# Editing a minibinder against a bacterial immunity protein

The target was a bacterial Immunity protein 35 domain-containing protein, possibly a single domain of it: MSKAITLIEAKIKAYAYLKENPVLINRMELIIIDEYTIEFEYGWAFFYQTKKFIETGDIFDAIVVGALIVNKFTGNLFETGTARTAEEYIEEYVEECRSKF

The starting design was a minibinder of 67 residues: SFKEDVEKILEIIRKRVGIKKGIELFEELAEKREKEGFANPFDKQILDLAKERLYELLEEEKEEENN

Predicted complex (target, then binder):
């Protein structure tokens, strides 16, 4: 198994991914909320939101997104949907990872 | 998906048309999320804000009908 990346490295990858997001093209800055980050066996699930919504509380500034998973061993990113809980998506992700290892 | 449901509600709020339908959609969505949980920590906050706006608009609609 490859050497695991650190949380700091994972956040850098997450922010790089978010910069390619069409929301950033529309000049909406996205921030990761560290307090909500879930660490699990294969990495981290990050939660993010527009900086403007954090500042204004205006519902029209908010985005509705799933979690952003960064695999600590591969560095690969996976953005979940919004149909299920983050915990359910993480469990599903872990099962998929275990079937490959 | 939660995203799609929220977007439908926000469009109703923006257009100020179909407020009672918007409340029905909100109530179904909120009941489902309370039972199943939330995917994102912000989801409950977004639902609370949507509720507030829908009921404000409903009260405005009632006042206009009475005038």
């Amino acid at each position: 198994m490859s050497k695991a990346i650190t949380l700091i490295e994972a956040k850098i990858k997450a922010y790089a991914y978010l910069k390619e997001n069409p929301v950033l093209i529309n000049r909406m800055e996205l921030i990761i909320i560290d307090e909500y980050t879930i660490e699990f066996e294969y990495g981290w699930a990050f939660f993010y939101q527009t900086k403007k919504f954090i500042e204004t509380g205006d519902i029209f500034d908010a985005i509705v997104v799933g979690a952003l998973i960064v695999n600590k061993f591969t560095g690969n990113l996976f953005e979940t949907g919004t149909a299920r809980t983050a915990e359910e998506y993480i469990e599903e992700y872990v099962e998929e990872c275990r079937s490959k290892f | 998906s939660f995203k799609e449901d929220v977007e439908k509600i926000l469009e109703i709020i923006r257009k100020r048309v179909g407020i009672k339908k918007g409340i029905e959609l909100f109530e179904e969505l909120a009941e489902k999320r309370e039972k199943e949980g939330f995917a994102n920590p912000f989801d409950k906050q977004i639902l609370d804000l949507a509720k507030e706006r829908l009921y404000e608009l409903l009260e405005e609609e009632k006042e206009e009908e009475n005038n």

The site combined exposed hydrophobic side chains with loops whose backbone was open to hydrogen bonding. The binder's first helix lay across the target's I59, F60 and V64 and reached its T82. The third helix covered a target patch that included I33, Y36, F53 and I54, while the loop leading into that helix met the target's F47.

Every structure and outcome here reflects a computed view of the interface, and none was measured in a lab. A script chose the edits, all in the binder, and applied each set to the running best.

## 1. L10→Y and L49→Y

With L10→Y and L49→Y present, the binder's predicted hold on the target loosened sharply. Both leucines had rested on hydrophobic target residues, L10 on I59 and F60, and L49 on F53 and I59. The edited binder could not be placed with confidence. Tyrosine's bulk and polar tip may have suited this surface poorly, though neither edit was tested alone.

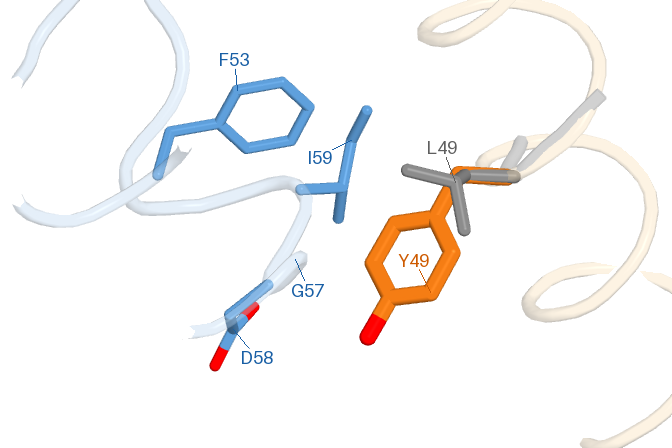
L49→Y beside the target's F53 and I59, with the old side chain gray, the new one orange and target residues blue. The close-ups each come from a single predicted structure, whose polar contacts are dashed; some don't hold up in repeat predictions, and the text doesn't count them.

## 2. K3→N, L10→F and F38→D

For K3→N, L10→F and F38→D, computed affinity declined from the running best. The binder's N3 gained a hydrogen bond to the target's T82 but gave up lysine's bond to the backbone of target V64. Its F10 kept only I59 of leucine's two target partners, and its I46 lost I59. Position 38 stayed at the fringe. Thinner coverage of the target's I59 and F60 may have outweighed new hydrogen bonds from the binder's R33 and N40 to the target backbone.

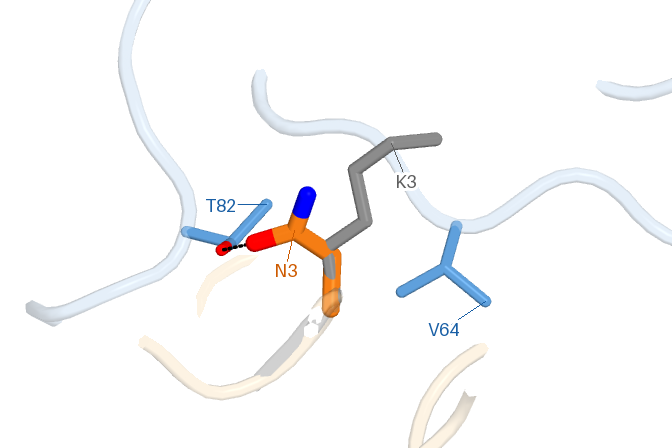
K3→N beside the target's V64 and T82.

## 3. I13→M and L49→F

After I13→M and L49→F, predicted binding went down steeply. The binder's I13 had leaned on the target's F60, and its L49 on the target's F53 and I59. No reliable binding arrangement emerged for the variant. Both replacements were still hydrophobic, which suggested that shape also mattered at one or both positions.

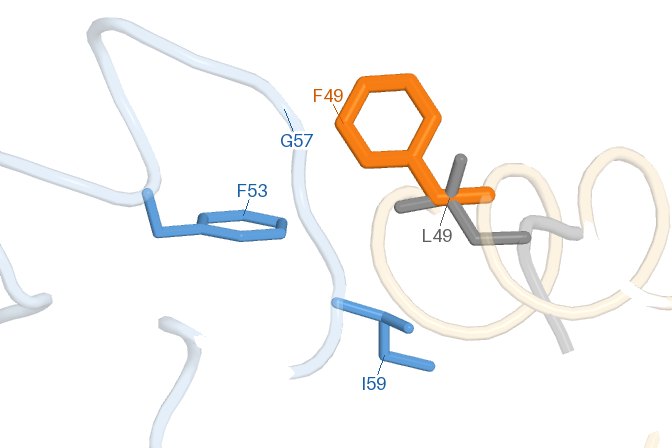
L49→F beside the target's F53, G57 and I59.

## 4. R33→S, N40→V and F42→S

Bearing R33→S, N40→V and F42→S, the binder was predicted to bind far less strongly. Its R33 had only grazed the target, but N40 had touched the target's F47 and hydrogen-bonded to the backbone of V65. The binder's F42 had nestled among the target's I33, Y36, Q49, F53 and I54. Serine cannot fill a ring's space, and valine's side chain cannot hydrogen-bond, so either loss could explain why the variant found no dependable seat.

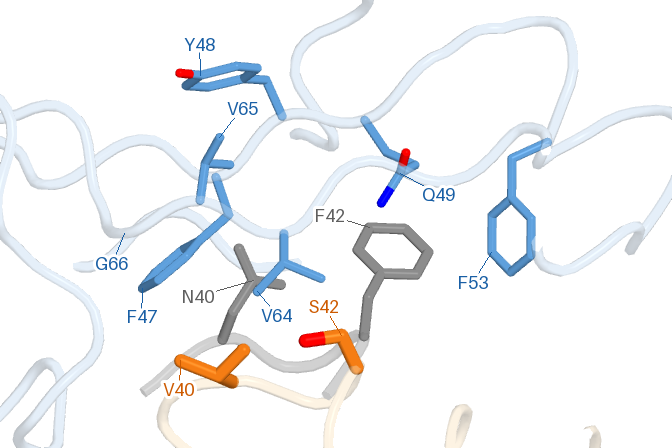
F42→S and N40→V, laid onto the earlier design's pose, near the target's F47, Q49, F53 and V65.

## 5. I13→V, G37→D and N40→F

Once I13→V, G37→D and N40→F were in place, the modelled hold became much looser. The edits shortened a side chain touching the target's F60, put a charge on a flexible loop position near its T85, and swapped a hydrogen-bonding amide for a large ring. Any of these might have disturbed the fit, and the variant's placement was too uncertain to say which.

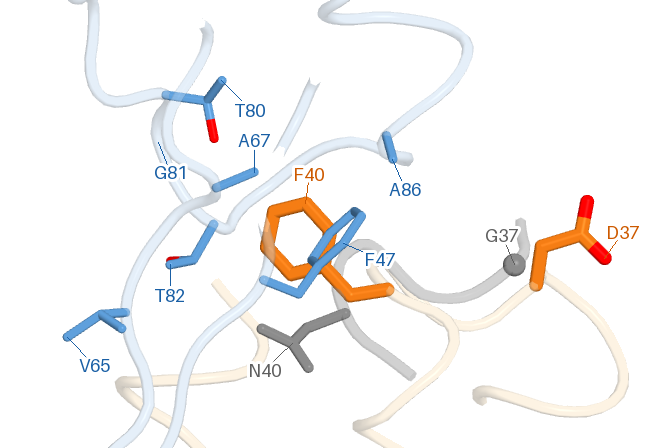
N40→F and G37→D near the target's F47, V65, T82 and A86.

## 6. R14→I, Q45→W and I46→F

Predicted affinity with R14→I, Q45→W and I46→F fell far below the running best. The original residues had met, in order, the target's F60, its F53, and its I59 and A62. Adjacent large rings on the third helix may have crowded that surface, but there was no trustworthy model of the complex to check this against.

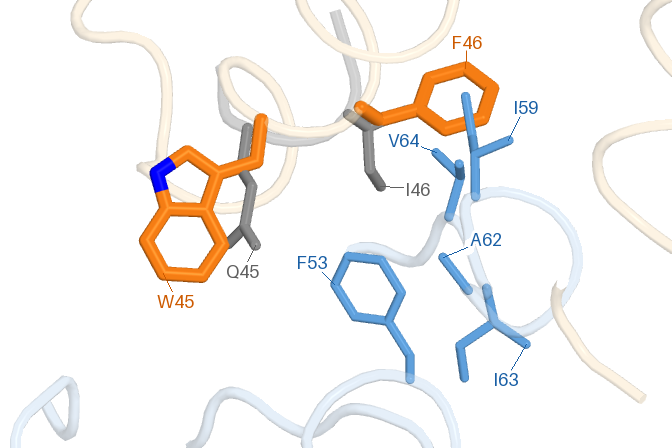
I46→F and Q45→W, laid onto the earlier design's pose, near the target's F53, I59 and A62.

## 7. A39→S and N40→S

With A39→S and N40→S, predicted binding went up. The binder's A39 had merely brushed the target, whereas S39 settled against the target's T82. Its S40 kept contact with target F47, without asparagine's hydrogen bond to V65.

Backbone-to-backbone hydrogen bonds also appeared, joining binder F2 to target T82 and binder F38 to target A86. The binder's F42 picked up target Y48, although F42 and Q45 both left target F53, and K3 lost its bond to target V64. The serines may have let the main chains approach more favorably. Both were carried into the new running best.

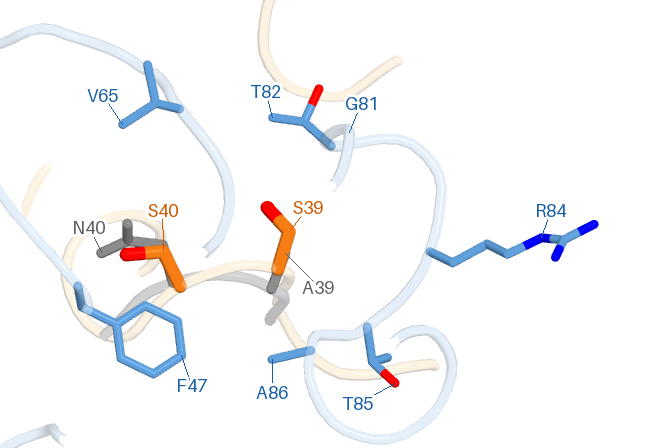
A39→S and N40→S near the target's F47, V65, T82 and A86.

## 8. R33→N and S39→D

Carrying R33→N and S39→D, the binder was expected to bind much less strongly, and its position on the target became uncertain. Its R33 had only skimmed the target's A83, while S39 had sat against target T82. A charged aspartate in those close quarters was a plausible cause, though a role for the arginine could not be excluded.

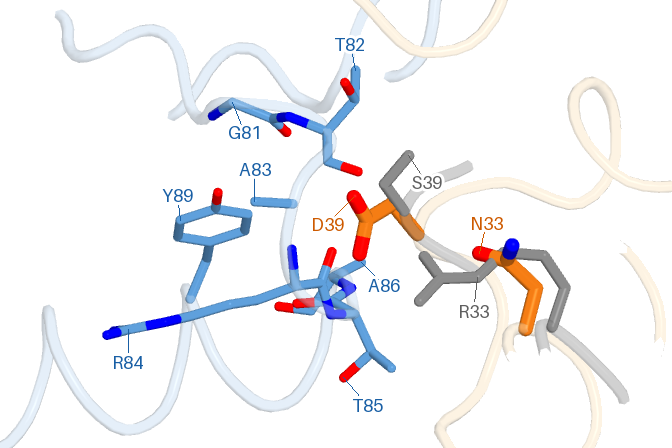
S39→D and R33→N, laid onto the earlier design's pose, near the target's T82, A83 and A86.

## 9. K3→S, V17→K and F26→Y

With K3→S, V17→K and F26→Y present, the predicted hold tightened. The binder's S3 kept the contact with target V64 and the backbone bond to target T82, and added a further hydrogen bond to that threonine. Its F2 gained a bond to T82 as well. The binder's Q45 returned to target F53 but lost a hydrogen bond to Y36, and its F42 left target Y48.

Positions 17 and 26 had no lasting target contact before or after. The contacts thus pointed toward the serine, but the other edits could have acted through the binder's fold. All three joined the running best.

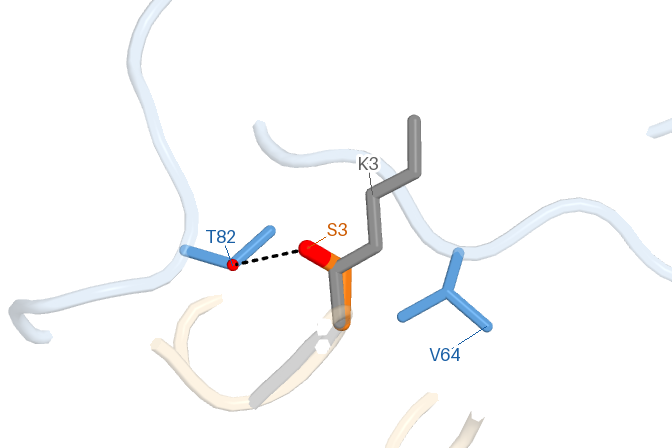
K3→S beside the target's V64 and T82.

## 10. K21→E and R33→L

For K21→E and R33→L, computed affinity showed no real departure from the running best, which was retained. Both positions lay on the binder's second helix. Position 21 made no steady contact with either charge, and leucine at 33 gave up only a glancing touch on the target's A83.

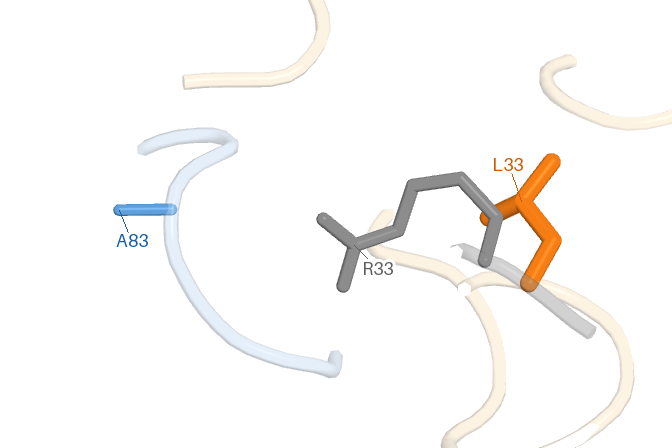
R33→L near the target's A83.

## 11. R33→L and E63→K

After R33→L and E63→K, predicted binding stayed about level. The faint contact with the target's A83 disappeared again, and position 63, late in the third helix, remained off the interface. The binder's I46 gained a contact with target V64 to no evident benefit, and neither edit was kept.

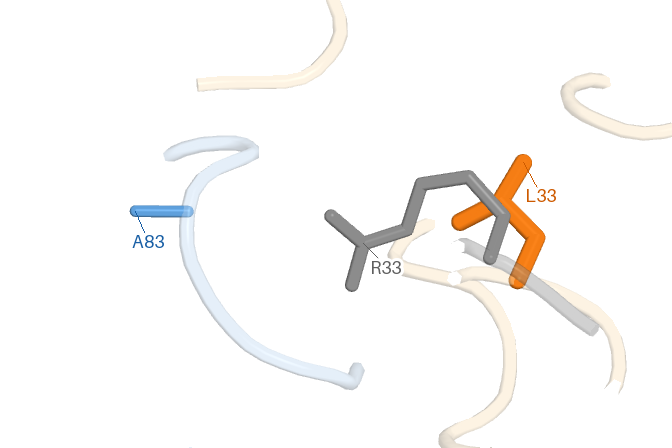
R33→L alongside the target's A83.

## 12. F2→D, F42→T and A50→L

Bearing F2→D, F42→T and A50→L, the binder was predicted to bind less strongly. Its D2 stayed against the target's T82 but lost the backbone-to-backbone bond there, along with the contact to V64. At position 42, a hydrogen bond to target Q49 replaced the ring's broad contact with I33, Y36, Q49 and I54.

The binder's S3 and F38 also lost hydrogen bonds. Its L50 did reach target I59, but this apparently could not offset the removal of the aromatic rings.

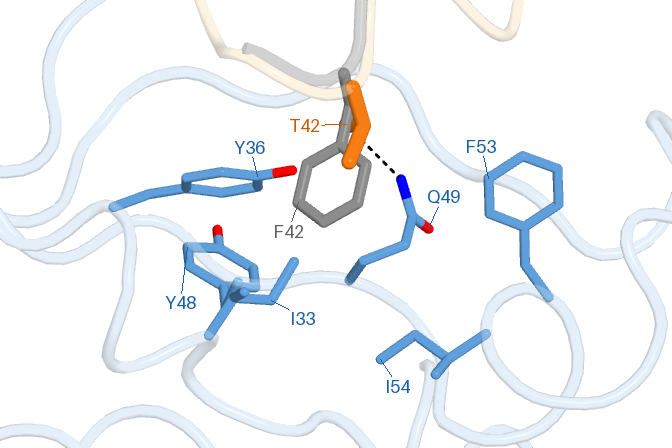
F42→T among the target's I33, Y36, Q49 and I54.

## 13. I13→V, P41→F and R53→F

Once I13→V, P41→F and R53→F were introduced, the modelled hold loosened greatly, and the binder docked differently. Its P41 had fitted against the target's Y36 and F47, whereas F41 met the target's E29, I31 and K51. The binder's V13 lost target F60, and its new F53 lay against target E9. Proline restricts the backbone, so replacing it may have unsettled the loop, although the other edits could also have driven the move.

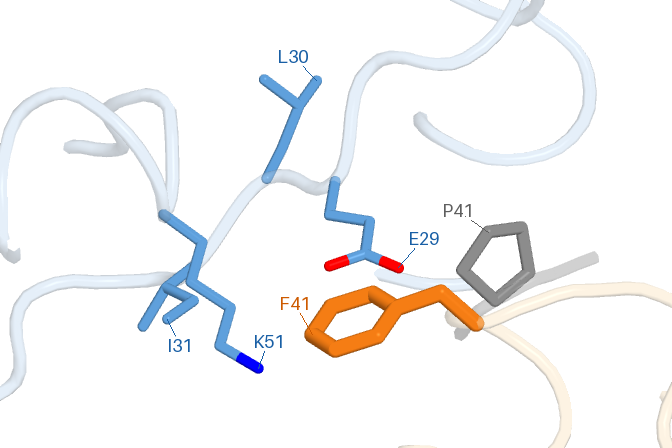
P41→F, with the old binder laid onto the new pose, near the target's E29, I31 and K51.

## 14. F38→Y, S39→Y and A50→L

Computed affinity with F38→Y, S39→Y and A50→L dropped far below the running best. The binder's Y39 left target T82 for A83, R84 and T85, and took over the backbone bond to target A86 from position 38. Its L50 hardly reached target I59. Elsewhere the binder lost a hydrogen bond to the target's T82 and contacts with its I54 and A62. A bulky residue at 39 may have shifted the loop at the expense of the wider interface.

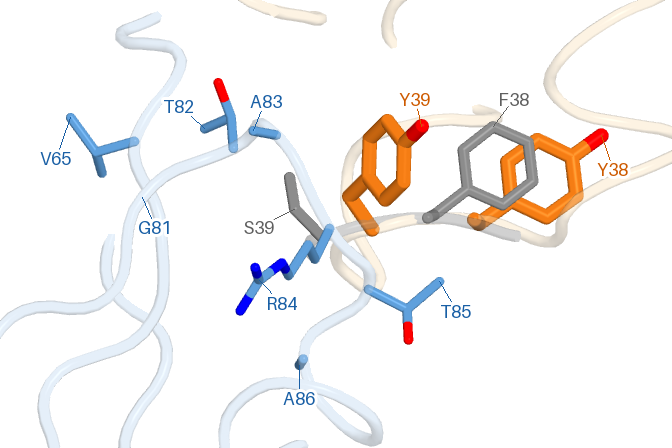
S39→Y and F38→Y beside the target's stretch from G81 to A86.

## 15. F38→Y and E64→N

With F38→Y and E64→N, predicted binding stayed put, as did the running best. The binder's Y38 preserved the backbone bond to target A86, and position 64 remained out of contact. Tyrosine at 38 was therefore tolerable, which cast more suspicion on S39→Y or A50→L in the previous design.

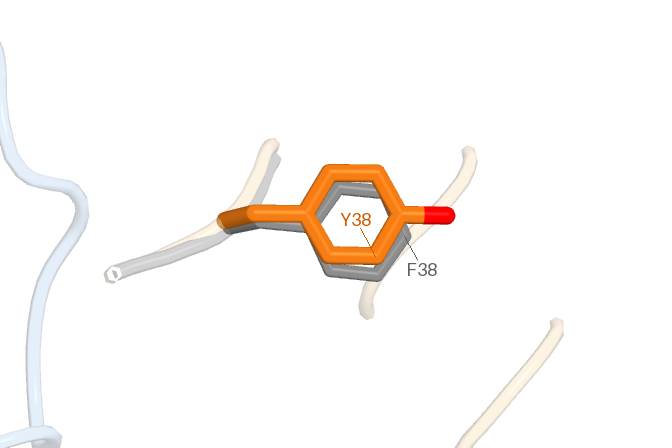
F38→Y, with no target residue close enough to be drawn.

## 16. K21→E and E65→G

Carrying K21→E and E65→G, the binder was expected to bind with roughly unchanged strength. Neither position engaged the target steadily before or after, which probably explained why such different chemistry mattered so little. The edits were not carried forward.

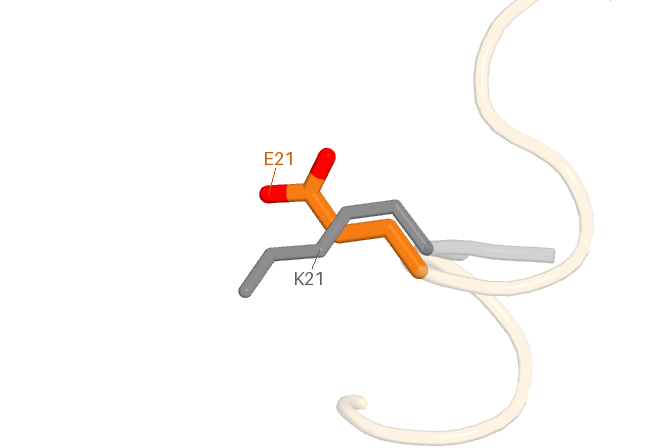
K21→E, with no target residue near enough to be shown.

## 17. S3→T, F38→N and Q45→L

With S3→T, F38→N and Q45→L present, the predicted hold weakened drastically. The binder's S3 had hydrogen-bonded to target T82, its F38 had paired with the backbone of target A86, and its Q45 had rested on target F53. Threonine's extra methyl might have crowded the first site, or losing the ring at 38 might have altered the loop. Without a convincing placement, the contacts could not settle the cause.

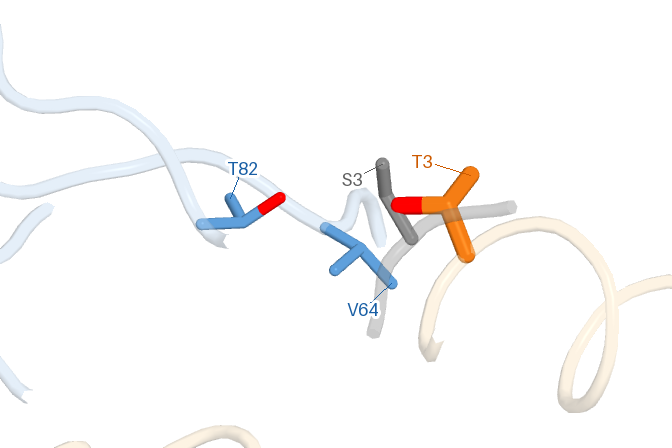
S3→T beside the target's V64 and T82.

## The overall best design

Design 9 was the best, with predicted binding far stronger than that of the start. It carried A39→S and N40→S from design 7, together with K3→S, V17→K and F26→Y, and its interface was modelled with confidence.

Final sequence: SFSEDVEKILEIIRKRKGIKKGIELYEELAEKREKEGFSSPFDKQILDLAKERLYELLEEEKEEENN

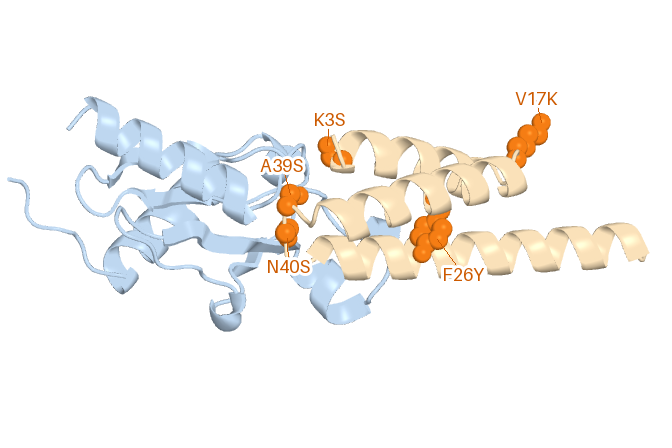
The whole final complex, with the target pale blue, the binder pale orange and side chains that differ from the start as orange spheres.

## What this target wants from a binder

The predictions favored well-fitted coverage of the hydrophobic surface. The binder's F2 and V6 covered target V64, and its L10, I13 and R14 gathered around target F60. Its Q45, I46 and L49 spanned the target's F53, I59 and A62. The best design also kept a proline at 41 against target Y36 and F47, and an aromatic ring at 42 among target I33, Y36, Q49 and I54.

They also favored small polar side chains at binder positions 3, 39 and 40, where serines accompanied close hydrogen bonding to the target's T82 and A86. Either phenylalanine or tyrosine served at 38, and outlying positions such as 21 and 63 to 65 tolerated the changes tried.

The predictions argued against aromatic rings in place of the aliphatic residues at 10, 46 and 49, small polar residues at 42, bulk or negative charge at 39, and hydrophobic residues at 40. Each of those came with other edits, so they are best read as patterns across designs. More hydrophobic bulk was no dependable route to stronger predicted binding, and the gains came in designs that preserved the main hydrophobic contacts while adding hydrogen bonds beside them.